# Fitting a helical minibinder to a Crinkler domain

The surface this binder covered was mostly loops, with a few residues contributed by strands and helices, and it mixed hydrophobic side chains with polar and charged ones. It belonged to a Crinkler effector protein N-terminal domain-containing protein from the fungal family Glomeraceae.

Target sequence: MSTVGMPIRLWCLVRGCSSAFKVVIGDGNDIDDLKEAISNKLPNDVKAIQLVLWRVNIDQSQIKATSIDDILNDEDKLEISGLTIGEAFPSIEGNNVRVIVEVPVFAEQPSASGK

The binder was a 94-residue helical protein that faced the target mainly with its first helix.

Starting binder: SEEVRDQLQGFIILLETYLYNLGKYMSPELRRLTKRIVEELQEQHRKGEVDYRYNIRELRKLVRQVEKEAGDHEGKKKLARFTKRFIRFMEEQL

In silico complex, binder last:
């Protein structure tokens, strides 16, 4: 994935985790590029297409105090693959978490017979 | 090295995600062991000081407990497989 436009540092947090991680991405890159950059920080079995992303704005000192489930809105889900990072995040200051990452493959439930 | 730090970060994310999604299906013993290992690995990552032999020993305990409880549970089987892979990665660093 090539960096397009102005490089920015975008802080991400996997849903259920307590420590954010940073990806570097160009403001001209799109949401598909962001998913790939995030997937490179995750175990090899996680593919970019599997990721669900939401826009948020969480101070890193407040991560443990924040109920993530209470702040996720369907309106903030990043579903438009061609949306650029600059369009999705028109202003980024500091190191606040701006992306929540959900990995549905980790959320697999046991089969009905397996309890 | 940077590769070791990245792999450690990825594995910590894996363990935390399993606690989040499957914690209610884990025994209290498995949950406590997993939480303890996560905390230890997070501290090693923060310090940049990885204790490979200690980690291998503790992660082998985790695998044994997961396999004891897994039965046919695919998520627990996957956790065991991923943990074994990370153990091999750490063994390669010795």
């Amino acid at each position: 994935m090539s960096t397009v436009g102005m490089p920015i540092r975008l802080w991400c947090l996997v849903r259920g985790c307590s420590s954010a991680f940073k990806v570097v991405i160009g403001d001209g890159n799109d949401i598909d590029d962001l998913k790939e950059a995030i997937s490179n920080k995750l175990p090899n079995d996680v593919k970019a297409i599997q990721l669900v992303l939401w826009r948020v704005n969480i101070d890193q000192s407040q991560i443990k105090a924040t109920s993530i489930d209470d702040i996720l809105n369907d309106e903030d889900k990043l579903e438009i693959s061609g949306l650029t990072i600059g369009e999705a995040f028109p202003s980024i200051e500091g190191n606040n978490v701006r992306v929540i990452v959900e990995v549905p493959v980790f959320a697999e439930q046991p089969s009905a017979s397996g309890k | 090295s940077e590769e070791v730090r990245d792999q450690l970060q990825g594995f910590i994310i894996l363990l935390e995600t399993y606690l989040y999604n499957l914690g209610k299906y884990m025994s209290p013993e498995l949950r406590r062991l997993t939480k303890r290992i996560v905390e230890e690995l997070q501290e090693q990552h923060r310090k940049g000081e990885v204790d490979y032999r200690y980690n291998i020993r503790e992660l082998r305990k985790l695998v044994r407990q997961v396999e004891k409880e897994a039965g046919d549970h695919e998520g627990k089987k996957k956790l065991a497989r991923f943990t074994k892979r990370f153990i091999r990665f750490m063994e390669e660093q010795l």

Each round introduced mutations into the template, meaning the best binder so far. Every structure and every effect on binding described here was computed with a predictive model, and none was measured.

## Round 1: L14→M + N21→K

With L14→M and N21→K, the design ranked far higher than the start and became the template. On helix 1, the leucine had touched target P43 and F106, whereas methionine reached P43, V46 and V103. The asparagine had rested on target F106 and A107, whereas lysine lay against V105 and formed a salt bridge with E102.

The binder also shifted, bringing its Y18 onto target V105 and its L22 onto target F106. Longer, flexible side chains may have suited this surface, but neither mutation could be credited alone.

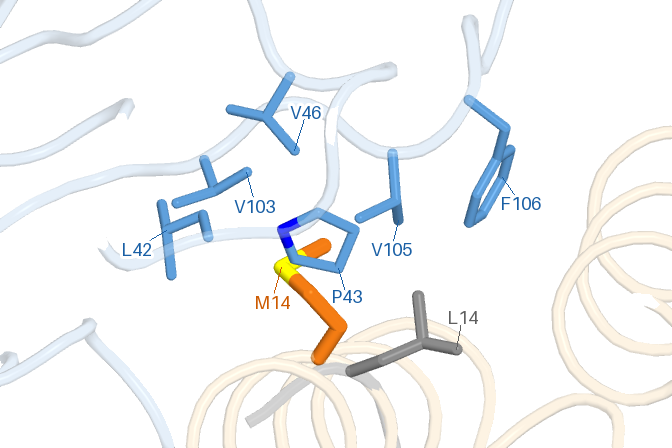
L14→M near target P43, V46, V103 and F106, with the old side chain in gray, the new one in orange and target residues in blue. The close-ups each come from a single predicted structure, whose polar contacts are dashed; the description keeps to bonds found in a majority of the models.

## Round 2: G10→L + D72→G

Combining G10→L with D72→G gave a much poorer predicted binder. The glycine had grazed target K41 and P43, and leucine only brushed K41. Nearby, binder I13 lost target L42, and binder M14 lost target V46 and V103. Added bulk may have disturbed the seating of helix 1, although the loop mutation at 72, which had no stable target contact, could also have contributed.

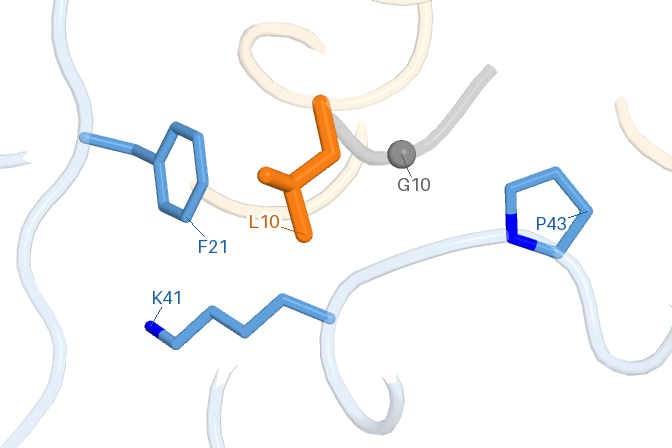
G10→L beside target F21, K41 and P43.

## Round 3: G10→S + G75→F

The G10→S and G75→F variant came out far behind in the prediction. Serine settled against target L42 and P43, while phenylalanine on helix 4 lost the glycine's faint contact with target F106. The binder moved, taking its M14 off target V46 and V103 and its T17 off target V14. Either replacement might have been too large for its place.

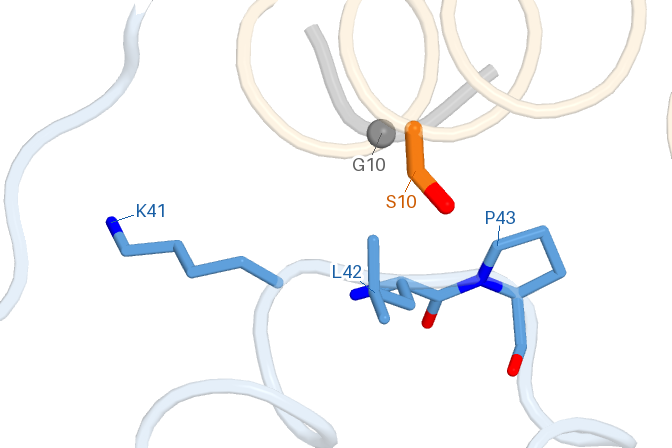
G10→S with target K41, L42 and P43.

## Round 4: E16→H + K21→Y

Together, E16→H and K21→Y ranked far below the template. The glutamate had lain against target C17 and hydrogen-bonded to S18, including its backbone, and the lysine had paired with target E102. No reliable placement emerged for the mutant, so its contacts could not be read. Removing both polar attachments was a plausible cause.

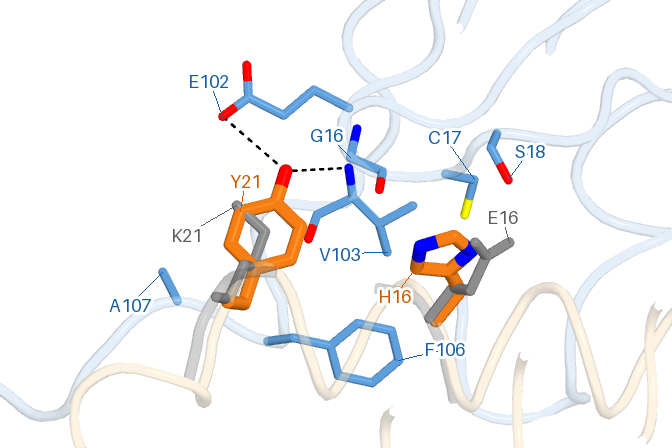
E16→H and K21→Y with target C17, S18, E102 and F106.

## Round 5: E16→K + L22→V

E16→K with L22→V underperformed badly in silico, and again the binding arrangement was uncertain. Lysine could not accept hydrogen bonds from target S18 as glutamate could, and valine was shorter than the leucine that had reached target F106. Either loss may have mattered.

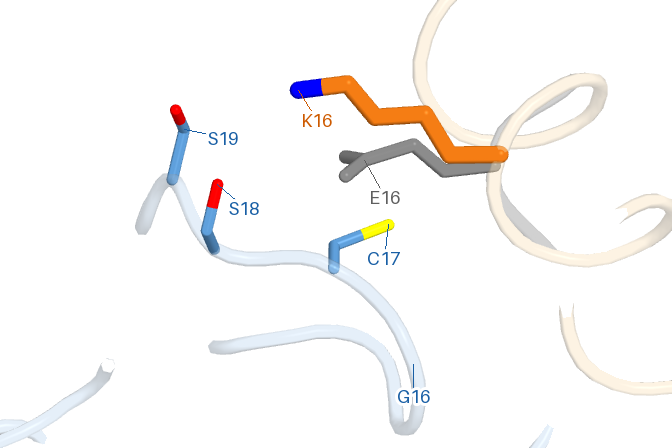
E16→K by target G16, C17, S18 and S19.

## Round 6: F11→Y

F11→Y alone came out far ahead in the prediction and was carried forward in the new template. The phenylalanine on helix 1 had made no lasting target contact, but tyrosine rested on target P43. Binder D6 gained a salt bridge with target K41, binder M14 traded target V46 for L42, and binder R85 left its salt bridge with target D45 to lie against P43.

Aromatic rings often sit well on proline. Since only a hydroxyl was added, it may have favored a ring position that seated this end of the helix better.

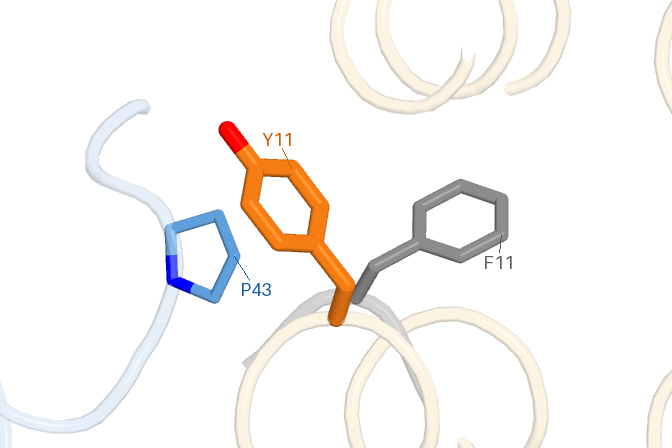
F11→Y next to target P43.

## Round 7: M14→L + K21→Q

M14→L plus K21→Q ranked about level with the template, which was kept. Leucine retained target P43 but touched D45 and V46 in place of L42 and V103. Glutamine gave up the salt bridge to target E102, stayed against V105 and hydrogen-bonded to the backbone of V103 and V105. The new contacts apparently served about as well as the old.

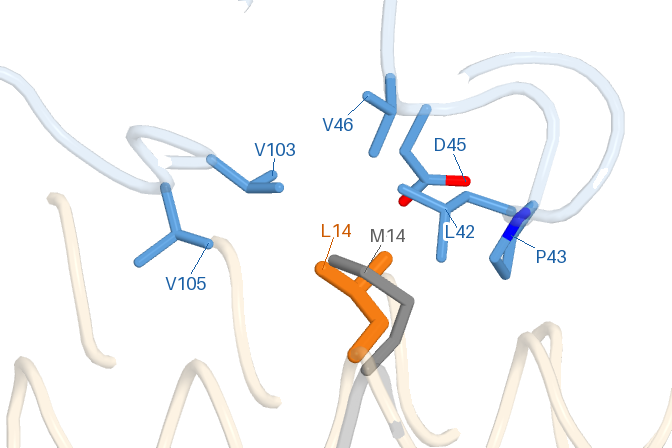
M14→L among target L42, P43, D45, V46 and V103.

## Round 8: R85→D

Predicted binding hardly changed with R85→D, and the mutation was not adopted. The arginine on helix 4 had leaned on target P43, while aspartate found no consistent partner, and binder M14 picked up target V46. Tolerance of a charge reversal suggested that the arginine contributed little.

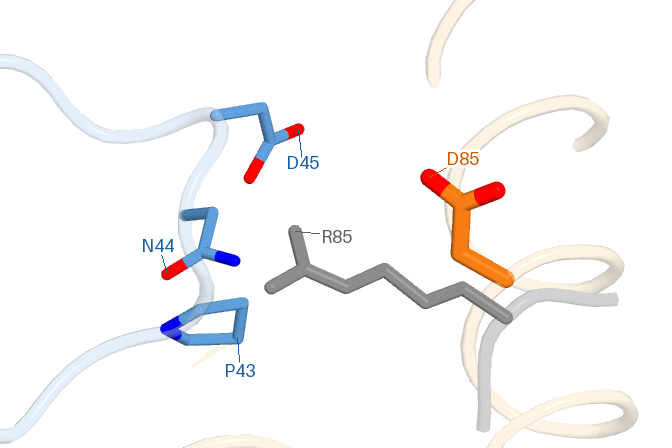
R85→D near target P43, N44 and D45.

## Round 9: D6→Y + K78→M

The design carrying D6→Y and K78→M was a poorer predicted binder. Tyrosine lost the aspartate's salt bridge with target K41 and made no stable contact instead. On helix 4, methionine touched target V105 and F106 but could not donate the lysine's hydrogen bond to the V105 backbone. Each mutation removed a polar link, so their costs could not be separated.

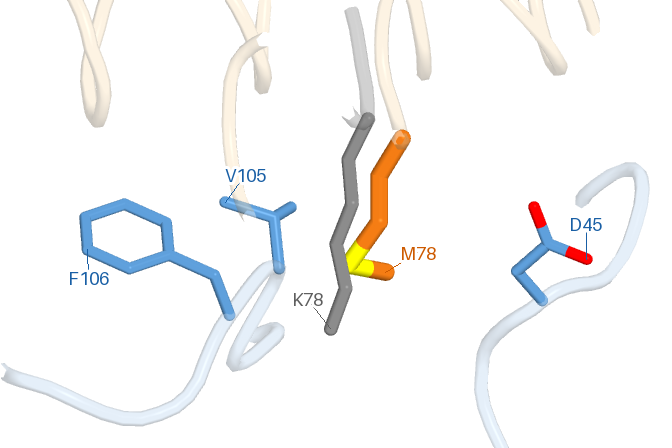
K78→M with target D45, V105 and F106.

## Round 10: Y11→H + E74→P

Y11→H with E74→P roughly matched the template in silico and did not replace it. Histidine lay on target P43 as tyrosine had, suggesting that another polar ring could fill the role. Proline on helix 4 dropped the glutamate's contact with target F106, while binder R85 returned from target P43 to a salt bridge with D45.

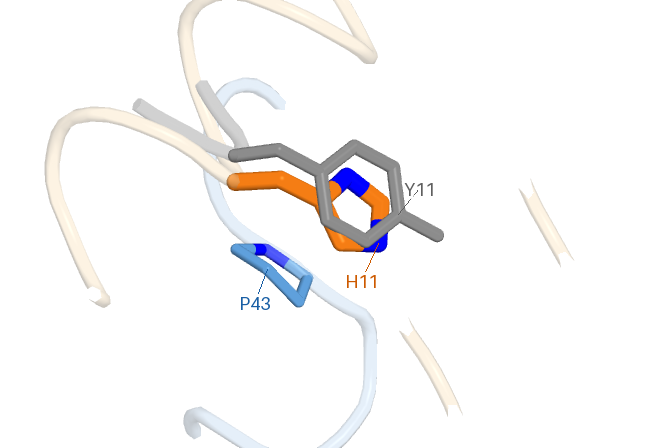
Y11→H beside target P43.

## Round 11: R85→K

R85→K left the ranking essentially unchanged, and the template stood. Lysine preserved the positive charge but not the arginine's contact with target P43. As with aspartate, that contact appeared dispensable.

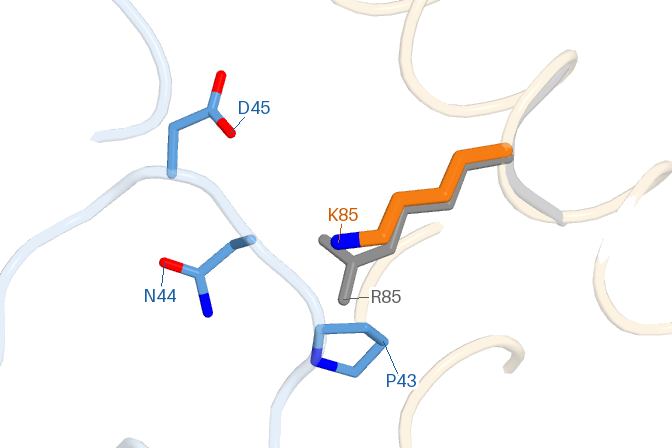
R85→K alongside target P43, N44 and D45.

## Round 12: K21→L

On its own, K21→L ranked lower. Leucine still touched target V105 but could not form the salt bridge to E102, and binder Y25 came away from target F106. Hydrophobic contact alone seemed insufficient here, whereas the glutamine of round 7 had supplied hydrogen bonds in place of the charge pair.

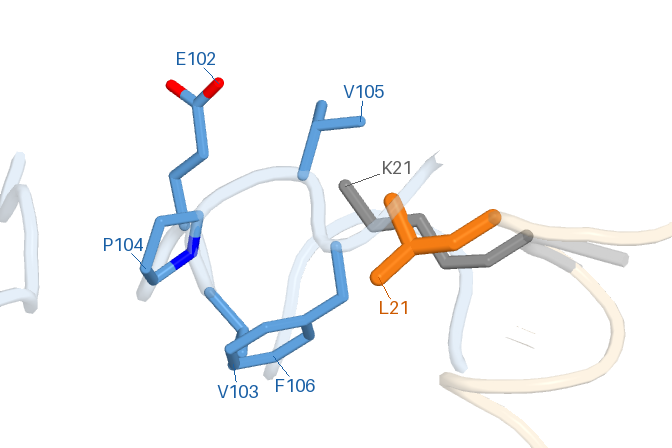
K21→L near target E102, V105 and F106.

## Round 13: Y11→S + M14→R

Y11→S and M14→R put the design far behind in the prediction. Serine lost the ring's contact with target P43. Arginine kept target L42 and P43 and hydrogen-bonded to the backbone of N40 and L42, but no longer reached V103.

The binder slid, breaking the salt bridge from its D6 to target K41 and pulling its I13 off target V14 and L42. The missing ring, a charge in a hydrophobic patch, or both may have been responsible.

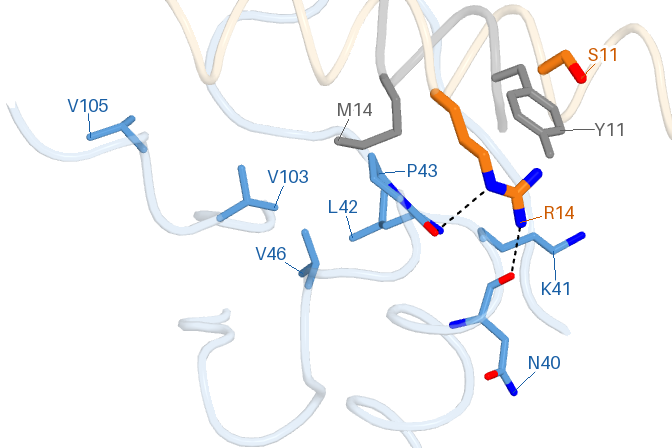
Y11→S and M14→R with target N40, L42, P43 and V103.

## Round 14: M14→W + K21→Y

A far poorer predicted binder resulted from M14→W and K21→Y. Tryptophan touched only target P43, where methionine had also reached L42 and V103. Tyrosine lay on target F106 and A107 instead of engaging E102 and V105. As the binder moved, its Y11, Y18 and L22 lost target P43, V105 and F106, respectively. One or both new rings were probably too bulky for the earlier fit.

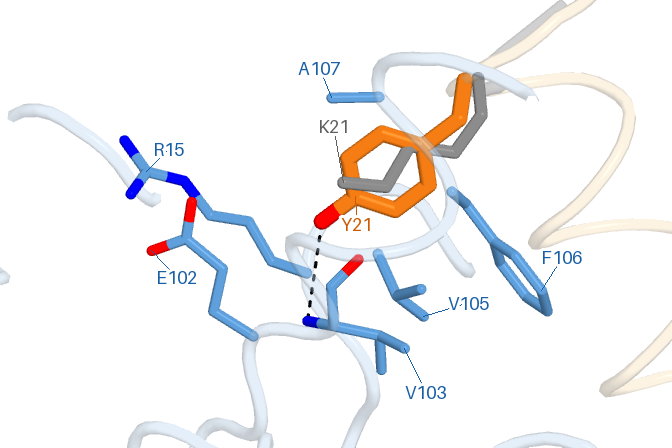
K21→Y among target E102, V105, F106 and A107.

## Round 15: E16→D + E74→L

The pairing of E16→D and E74→L ranked much lower. Aspartate kept the negative charge and the contact with target C17 but lost the hydrogen bonds to S18, probably because it was one carbon shorter. That pointed to a need for reach as well as charge. However, binder positions 73 and 74 also lost target F106, so the aspartate was not necessarily the whole cause.

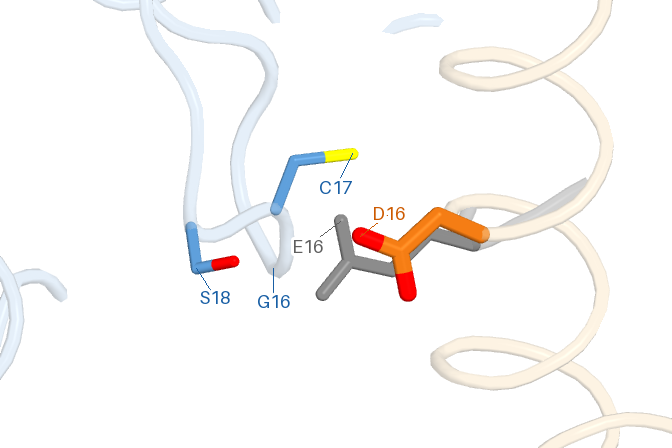
E16→D beside target G16, C17 and S18.

## Round 16: E16→P + Y25→F

With E16→P and Y25→F, the design underperformed in silico by a wide margin. Proline touched target C17 but made no hydrogen bonds to S18, and it may also have distorted helix 1. Phenylalanine lost the tyrosine's contact with target F106. Farther along the interface, binder D6 parted from target K41 and binder M14 from target L42.

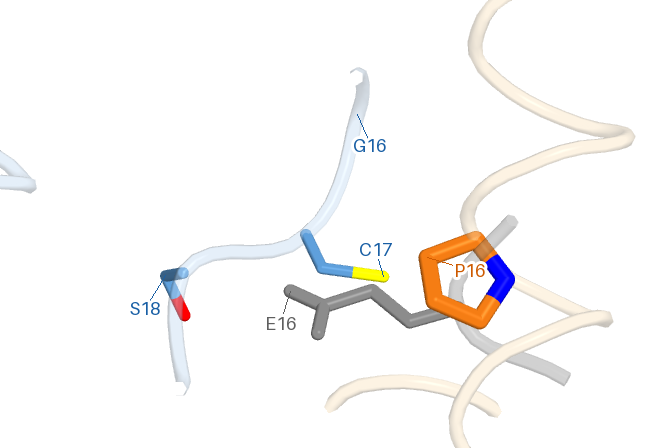
E16→P with target G16, C17 and S18.

## Round 17: K21→Q + V66→T

K21→Q plus V66→T came out about even in the prediction, and neither was retained. Glutamine again exchanged the salt bridge with target E102 for hydrogen bonds to the backbone of V103 and V105. Binder position 66, on helix 3, had no persistent target contact as either valine or threonine.

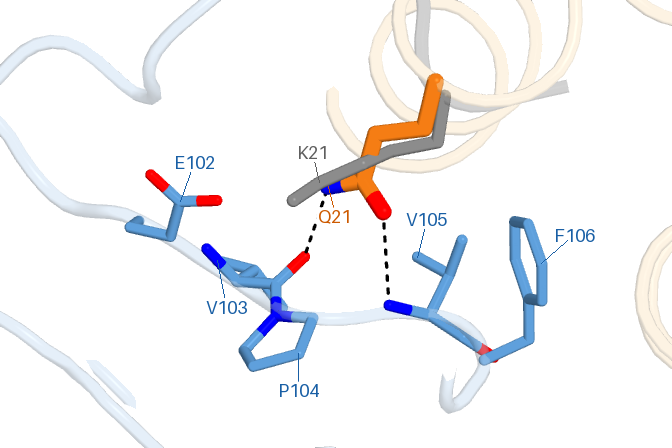
K21→Q near target E102, V103 and V105.

## Round 18: G10→K + H73→Q

G10→K and H73→Q sent the design far down the ranking. Where glycine had only skimmed the surface, lysine lay across target K41, L42 and P43 and hydrogen-bonded to the N40 backbone. Yet binder D6, Y11 and I13 lost target K41, P43 and L42, respectively, as though the lysine had displaced its neighbors. The loop glutamine also lost the histidine's contact with target F106, which may have added to the cost.

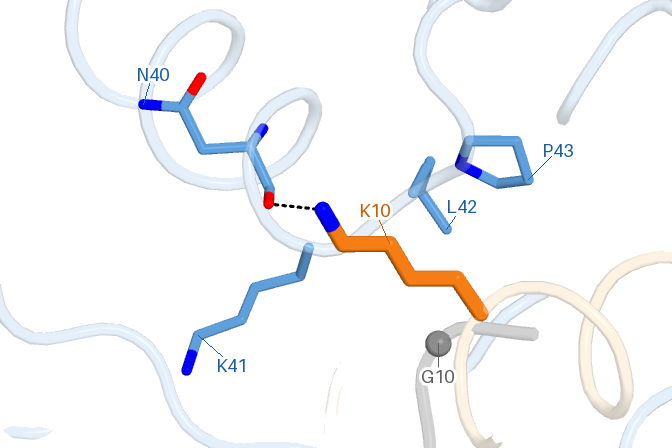
G10→K by target N40, K41, L42 and P43.

## Round 19: K21→Q

Tested alone, K21→Q was about as good a predicted binder as the template, which stayed in place. Glutamine kept the contact with target V105 and once more bonded to the backbone of V103 and V105. The lysine's salt bridge with target E102 therefore seemed replaceable by other polar contacts.

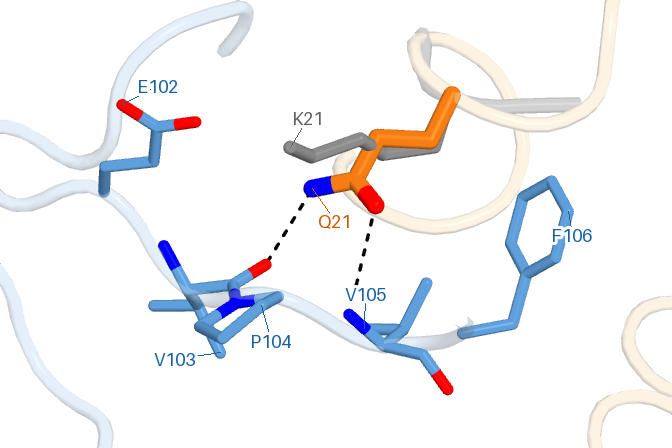
K21→Q with target E102, V103, V105 and F106.

## The resulting design: F11→Y + L14→M + N21→K

The best design overall was the template from round 6, which included the mutations of round 1. It ranked far above the start, and its interface was predicted with confidence.

Final binder: SEEVRDQLQGYIIMLETYLYKLGKYMSPELRRLTKRIVEELQEQHRKGEVDYRYNIRELRKLVRQVEKEAGDHEGKKKLARFTKRFIRFMEEQL

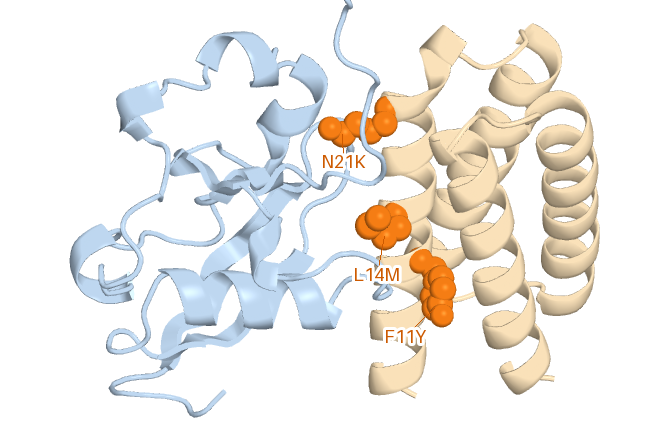
The whole final complex, with the target in pale blue, the binder in pale orange and the side chains from F11→Y, L14→M and N21→K as orange spheres.

## What this target wanted from a binder

The predictions favored an interface carried by binder helix 1. Against target P43, they favored a polar aromatic ring at binder position 11: tyrosine gave the only large gain traced to a single mutation, and histidine held level in a pair. Position 14 suited a medium-sized hydrophobic residue, either methionine or, alongside glutamine at 21, leucine. Position 21 suited a long side chain with a polar tip, such as lysine reaching target E102 or glutamine reaching the nearby backbone.

The higher-ranking designs also kept binder E16, hydrogen-bonded to target S18, and binder G10, which seemed to leave room for the target's K41 to P43 stretch. Every variant that replaced either ranked far lower, though each carried a second mutation. The polar links of binder D6 and K78 looked worth keeping, while binder R85 tolerated both replacements tried.

The predictions argued against leucine at binder position 21 and, on the less direct evidence of paired mutations, against tyrosine there, arginine or tryptophan at 14, serine at 11, added bulk at 10 and giving up the glutamate at 16.